Fitting a nanobody to an AsnC family regulator

The nanobody in this study covers a mixed surface of a bacterial AsnC family transcriptional regulator: a strand running into a loop, the neighbouring helices and part of the C-terminal tail. All structures and effects on binding described here are calculated, and only experiment could confirm them.

Target sequence: MAQWTFLTNHAHVLMCVAENPNVRLRDVALQVGITERAAQRIVTELEEAGYLEREREGRRNSYRLHTAMPLRHPLDINHRVGELLAIFARPSEGTVAASTDE

Starting nanobody: EVQLVESGGGTVQPGGSLRLSCEVSGTISNINDMGWDRQAPGKQRELVATILSNGRIYYADSVKGRFAISRDKDKNTVYLEMNNLKPEDTAVYYCDVTRTLGGSILWITSWGQGTQVTVSS

The predicted pose of the binder on its target:
Amino acid sequence: MAQWTFLTNHAHVLMCVAENPNVRLRDVALQVGITERAAQRIVTELEEAGYLEREREGRRNSYRLHTAMPLRHPLDINHRVGELLAIFARPSEGTVAASTDE
Amino acid sequence: EVQLVESGGGTVQPGGSLRLSCEVSGTISNINDMGWDRQAPGKQRELVATILSNGRIYYADSVKGRFAISRDKDKNTVYLEMNNLKPEDTAVYYCDVTRTLGGSILWITSWGQGTQVTVSS
């Protein structure tokens, strides 16, 4: 019996893309622990809903995230994707969490 | 750094209209998405509308059909047309922008000082 986790695989895919916007879909699938077909479906769903865009660069996709987009559940709707991703930002890297500039 | 200057707030009667604008200046390279939040006294900040760099738009359910967001990319200005205003729309409205930093995975959201909208009954 598989154990449940707190985040959906849509969130996990977003985390992979946030860490490396040039990540290969195969590597996303390995990191999340899903098939490449499932990863492709999730990326398509995220793109259709407006959370990311993909652009082909040679053999790989380049991703642009829209971290200003809201979370989807009514309990979470007042928070943005950037806030979720900031929980998992690496403190020793140059990654900057969503923040107020003032 | 960026500076955001909101304007267009004021007091109107229920059913009235206002148009907010926000001009973004300073170091404006890599502006991605722009939008509006609002906060009434004693309430949580609420996301009102966001316009993405690709032109897609999100609205909170409470304002759909009454508010319209638009942007002028050449001037880095975002607008919020507010129609059929209700007392529940009373709040300070904040313009926001999201920028990416050189690593493509880095982003910053900045907010302005806010402009008061009051819908008096």

Residues are numbered sequentially along each chain, not by an antibody scheme. Edits are always to the binder, and each trial is compared with the working design, the best so far.

At the start, binder CDR1 and CDR2 meet the target around R64 to P70, framework D37 and CDR3 D96 form salt bridges with target R80, and CDR3 spreads from target A18 to the tail.

The first trial is W107->P + T109->I, in CDR3. The tryptophan lies against target T67, L85 and A98, while the threonine skims the tail. A large gain is predicted, and this becomes the working design. Proline makes little contact, but isoleucine settles against target R80 and G82, and the binder shifts to form framework backbone hydrogen bonds with target N78 and R80. Less bulk and a stiffer loop may allow this new seating.

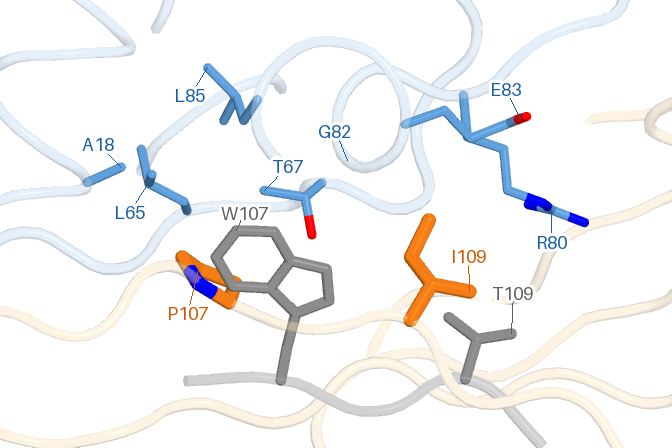
W107->P + T109->I near target T67, R80, G82 and L85, with old side chains gray, new ones orange and target residues blue. Only one of the repeated predictions is pictured each time, with dashes for its possible hydrogen bonds; only those that persist from model to model count as bonds in the text.

Trial 2 is D33->G + R56->Q. The CDR1 aspartate hydrogen-bonds to target H66, and the CDR2 arginine brushes target E48 to G50. The pair is predicted to weaken binding greatly and is dropped. Neither replacement makes much contact, and the binder moves, losing its backbone bond to target R80. Giving up the H66 bond without enough in return may be the cost.

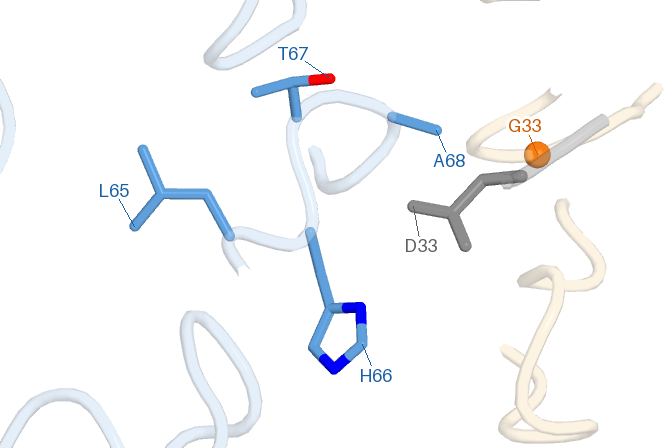
D33->G beside target H66, T67 and A68.

In trial 3, L52->F + P107->R + I109->V changes a leucine resting on target H66 and M69, a proline grazing T67 and the isoleucine on R80 and G82. Predicted affinity decreases sharply. No reliable binding arrangement emerges, so crowding by phenylalanine or arginine is only a guess.

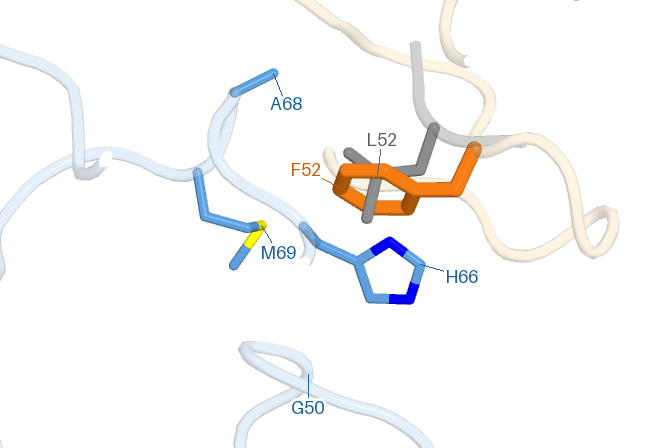
L52->F near target H66, A68 and M69.

Trial 4 makes T100->F + S104->Q + L106->M in CDR3, where threonine just reaches target R64, serine meets E19 and leucine has no lasting partner. The set is computed to be strongly unfavorable. Phenylalanine lies against target R64 and methionine against L85, but the binder shifts and loses backbone bonds to N78 and R80, which the added packing apparently cannot offset.

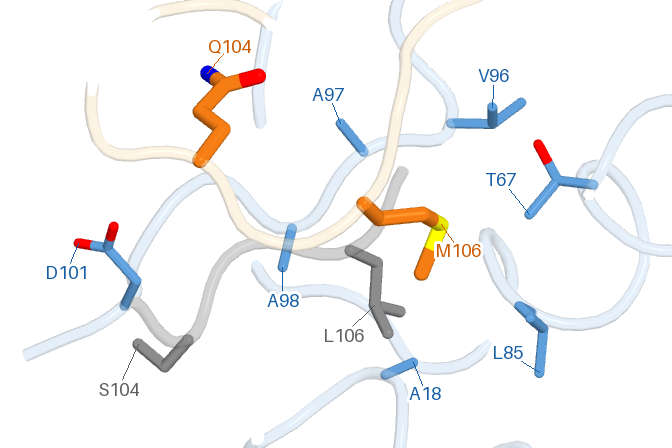
L106->M + S104->Q near target L85 and A97.

Trial 5, D33->S + Y58->L + G103->F, replaces the aspartate bonded to target H66, a tyrosine on M69 and a glycine near E19 and P21. The result is a large predicted loss. The complex cannot be modelled with confidence, leaving the cause open.

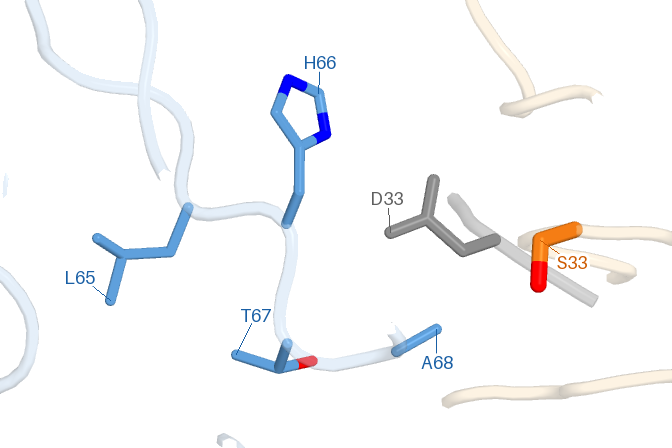
D33->S beside target H66 and A68.

Trial 6 combines R56->Q + D96->A + L106->R. The arginine brushes target E48 to G50, the aspartate pairs with R80 and the leucine is unengaged. Together the edits are predicted to boost binding, and all are kept. The salt bridge goes and glutamine contributes little contact, but the new arginine reaches target A89, R90 and P91. That reach may help, and the bridge from binder D96 appears dispensable.

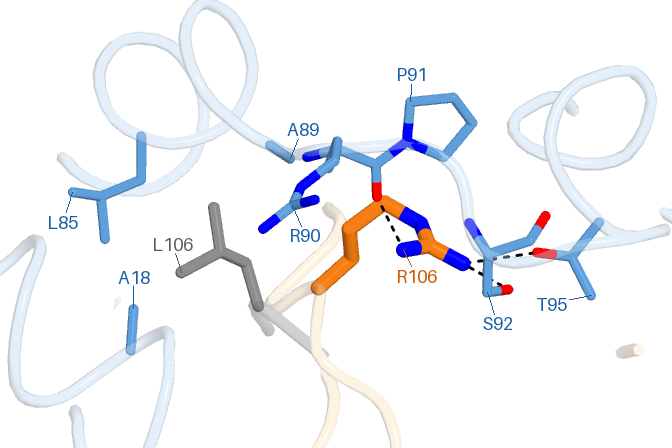
L106->R near target A89, R90 and P91.

Trial 7 tests D33->S + R106->L + I108->V, removing the aspartate on target H66, the arginine on A89 to P91 and an isoleucine with no stable contact. Binding is predicted to diminish greatly, and the model gives no dependable placement. Two contacting side chains go at once, so neither can be singled out.

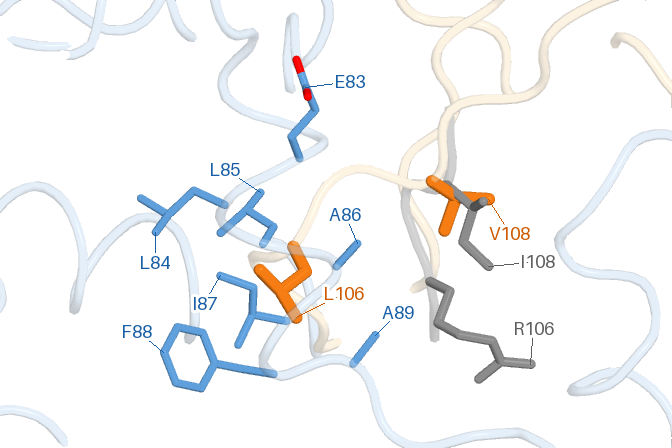
R106->L + I108->V laid onto the earlier design's pose, near target L85, F88 and A89.

In trial 8, D33->G + L52->V + T100->D alters the aspartate bonded to target H66, the leucine on H66 and M69, and the threonine near R64. Predicted affinity increases, making this the working design. Valine keeps the leucine's partners, while the binder shifts so that its N32 and new D100 both hydrogen-bond to target T67. Smaller side chains may let the target loop fit more closely. D33->G and R56->Q, unfavorable together in trial 2, are now both present, so their value seems to depend on context.

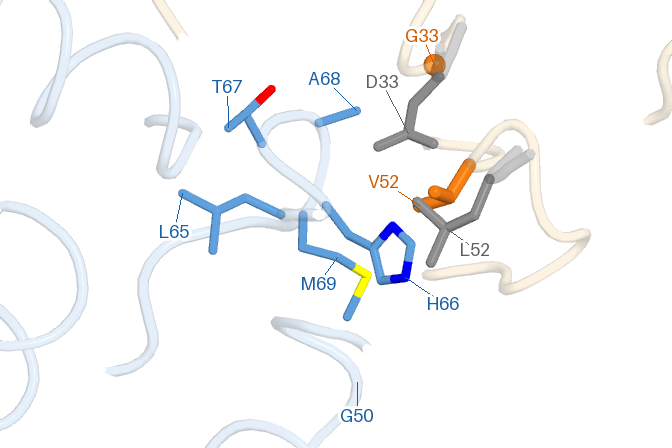
L52->V + D33->G near target H66, A68 and M69.

Trial 9 is V52->E + N54->H, in CDR2. Valine sits on target H66 and M69, and asparagine hydrogen-bonds to E53 and H66. A large loss is predicted. Glutamate bonds to target H66 and the A68 backbone, and histidine to R64, but binder N32 loses its bonds to the L65 and T67 backbone. The new polar contacts seem a poor trade.

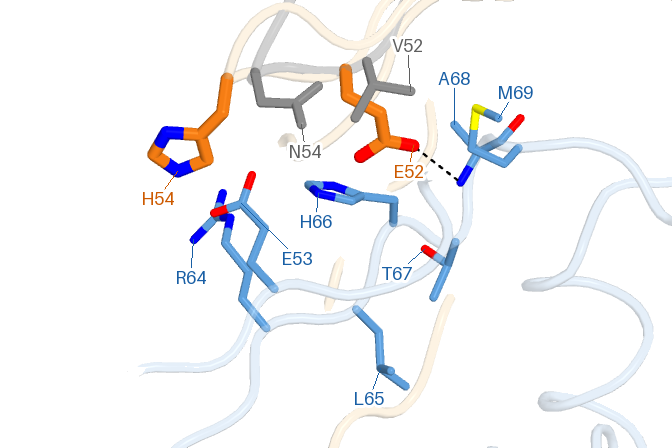
V52->E + N54->H near target E53, R64, H66 and A68.

Trial 10, Y58->R + I108->V, changes a tyrosine covering target P70 and I77 and an isoleucine grazing E93. It is computed to be unfavorable. Arginine meets target M69 and P70, while binder L47 loses contact with P70. A charged side chain may suit this nonpolar patch poorly.

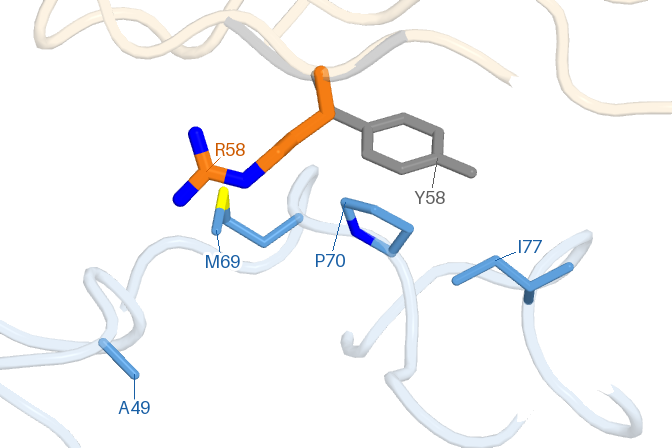
Y58->R near target M69, P70 and I77.

Trial 11 makes Y58->T + I105->Q + R106->W. Tyrosine covers target P70 and I77, isoleucine lies on A18, P21 and L65, and arginine touches R90. These edits are predicted to strengthen binding and are carried forward. Threonine still meets target P70. Glutamine keeps a backbone bond to target A18 and adds bonds to the Y63 and L65 backbone. Tryptophan nestles among target M15, A18, L85, F88 and A89 and hydrogen-bonds to E19, while binder D100 now pairs with target R64. An amide suits exposed backbone and an indole suits a nonpolar patch with an acidic rim, so either or both may explain the gain.

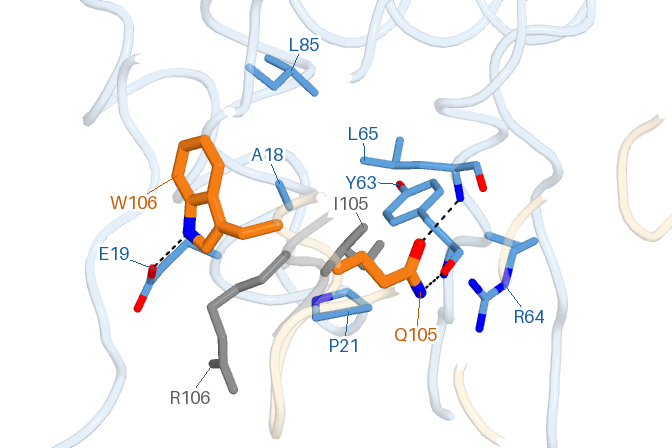
I105->Q + R106->W among target A18, E19, Y63, L65 and L85.

Trial 12 is N32->P + G33->S + S104->M. Asparagine bonds to the target backbone at L65 and T67, glycine skims A68 and serine skims A18 and E19. Predicted affinity decreases steeply. Proline, which cannot donate a hydrogen bond, loses contact, and the binder shifts. Methionine takes up much of the patch used by binder W106, perhaps competing with it.

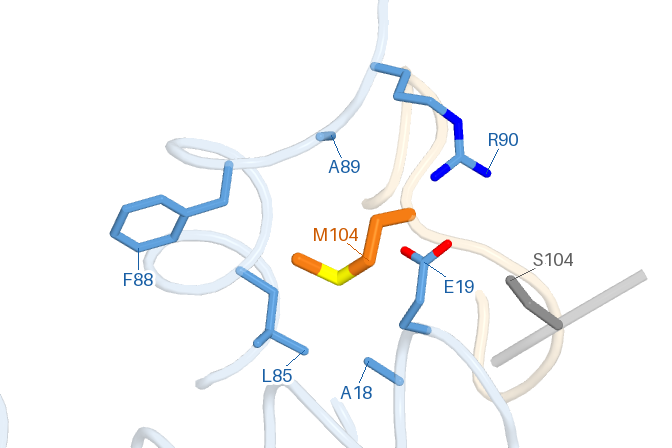
S104->M near target A18, L85 and F88, with the old binder laid onto the new pose.

Trial 13, G102->N + Q105->M + W106->L, replaces a free glycine, the glutamine bonded to target Y63 and L65, and the tryptophan between the target helices. This is predicted to weaken binding. None of the new residues holds a contact, suggesting that nonpolar character alone cannot anchor the CDR3 tip.

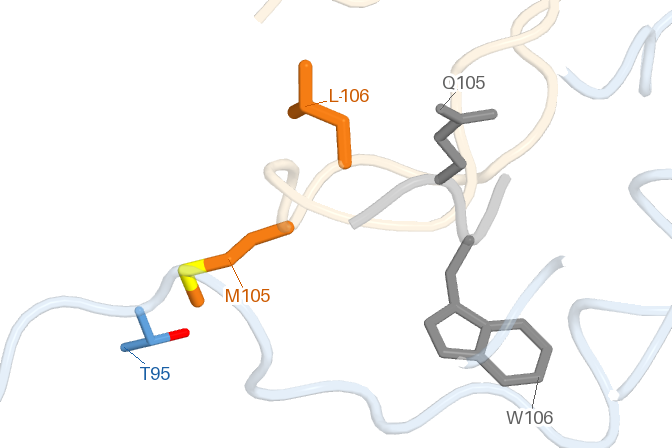
W106->L + Q105->M with target T95, the old binder laid onto the new pose.

In trial 14, N32->Y + V52->T + T58->A changes the asparagine bonded to target L65 and T67, the valine on H66 and the threonine on P70. The outcome is a predicted loss. Both CDR2 replacements still pack, but tyrosine only grazes the target loop, and binder R45 loses its salt bridge to target E83. The missing polar bonds are a plausible cause.

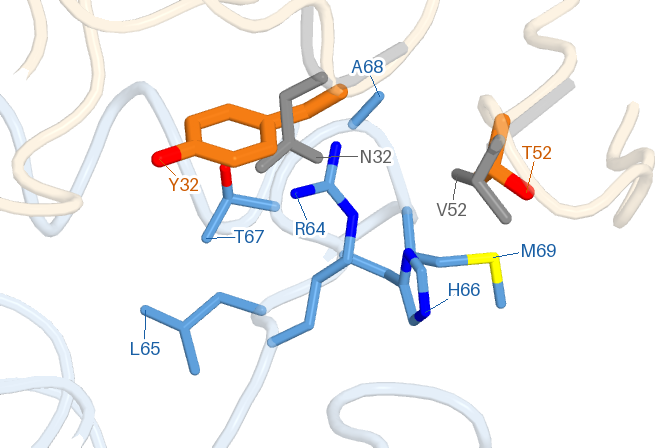
N32->Y + V52->T along target L65 to M69.

Trial 15 tries T50->I + S104->R + P107->F. Threonine rests on target A68, serine lies near A18 and E19, and proline now fits against G82, L85 and A86. The combination is computed to be highly unfavorable. Arginine finds no partner, while isoleucine and phenylalanine both meet target R80. Their bulk may drive the accompanying shift, which breaks the bonds from binder N32 to the target backbone.

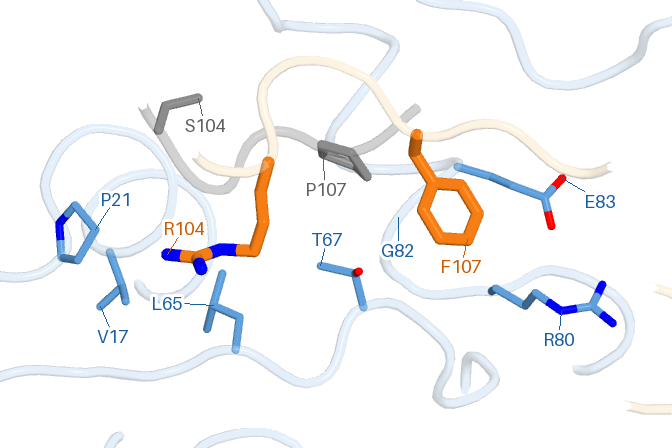
P107->F + S104->R near target T67, R80, G82 and E83.

Trial 16 is L101->F + S104->A, at a leucine with no lasting contact and the serine near target A18 and E19. The pair is predicted to diminish binding. Phenylalanine stays unengaged and alanine touches target E19, so the contacts do not explain the result.

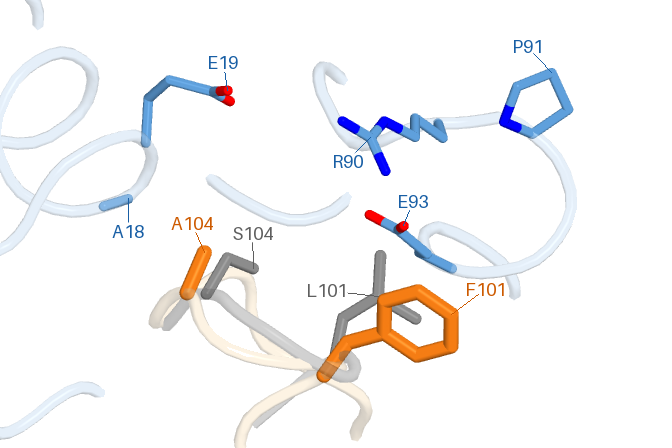
L101->F + S104->A near target A18 and E19.

Trial 17, G33->Q + T58->S + T98->P, alters the glycine beside target A68 and the threonines on P70 and on T67 and A68. It brings a large predicted loss. Serine and proline make less contact than the threonines. Glutamine bonds to the target backbone at L65, T67 and A68 while binder N32 loses its bonds there, suggesting that one displaces the other.

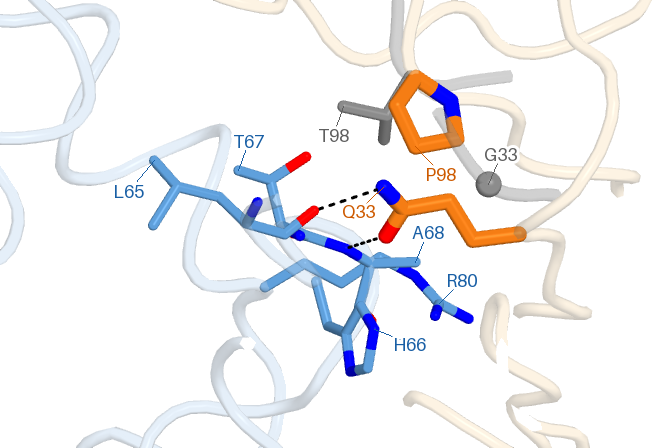
G33->Q + T98->P beside target L65 to A68.

Trial 18 is G33->Y + G35->P + V52->T, changing glycines close to target A68 and R80 and the valine on H66. Binding is predicted to weaken greatly, with no trustworthy model of the complex. Added bulk and a constrained backbone may disrupt CDR1.

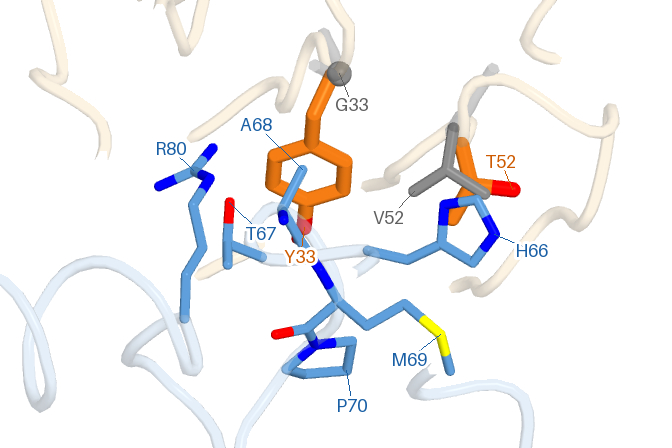
V52->T + G33->Y laid onto the earlier design's pose, near target H66 and A68.

The best design overall comes from trial 11 and carries the edits of trials 1, 6, 8 and 11. Its interface is confidently modelled, and its predicted binding is far stronger than at the start.

Final nanobody: EVQLVESGGGTVQPGGSLRLSCEVSGTISNINGMGWDRQAPGKQRELVATIVSNGQITYADSVKGRFAISRDKDKNTVYLEMNNLKPEDTAVYYCAVTRDLGGSQWPIISWGQGTQVTVSS

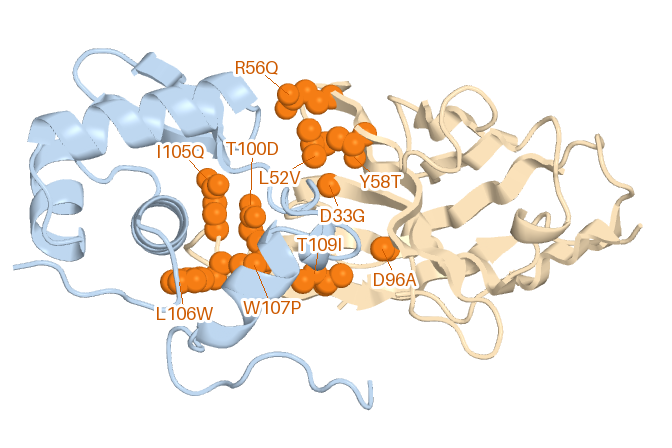
The final complex, with the target pale blue, the binder pale orange and side chains that differ from the start as orange spheres.

Since every trial combines edits, the preferences at single positions are inferences. The predictions favor amides at binder positions 32 and 105 to bond with the target backbone from Y63 to T67, and an acid at 100 facing target R64. They favor tryptophan at 106 for the patch between target M15 and F88, with proline at 107 and isoleucine at 109 along the helix bearing G82. Around target H66 to P70 they favor compact residues, namely binder G33, V52 and T58, with N54 bridging target E53 and H66. The binder framework also takes part, through D37 on target R80, R45 on E83 and L47 on P70 and N78.

The predictions disfavor bulk at binder positions 33 and 107, charge at 52 and 58, and replacing N32 or W106. Above all, they disfavor new contacts that come at the expense of existing hydrogen bonds to the target backbone.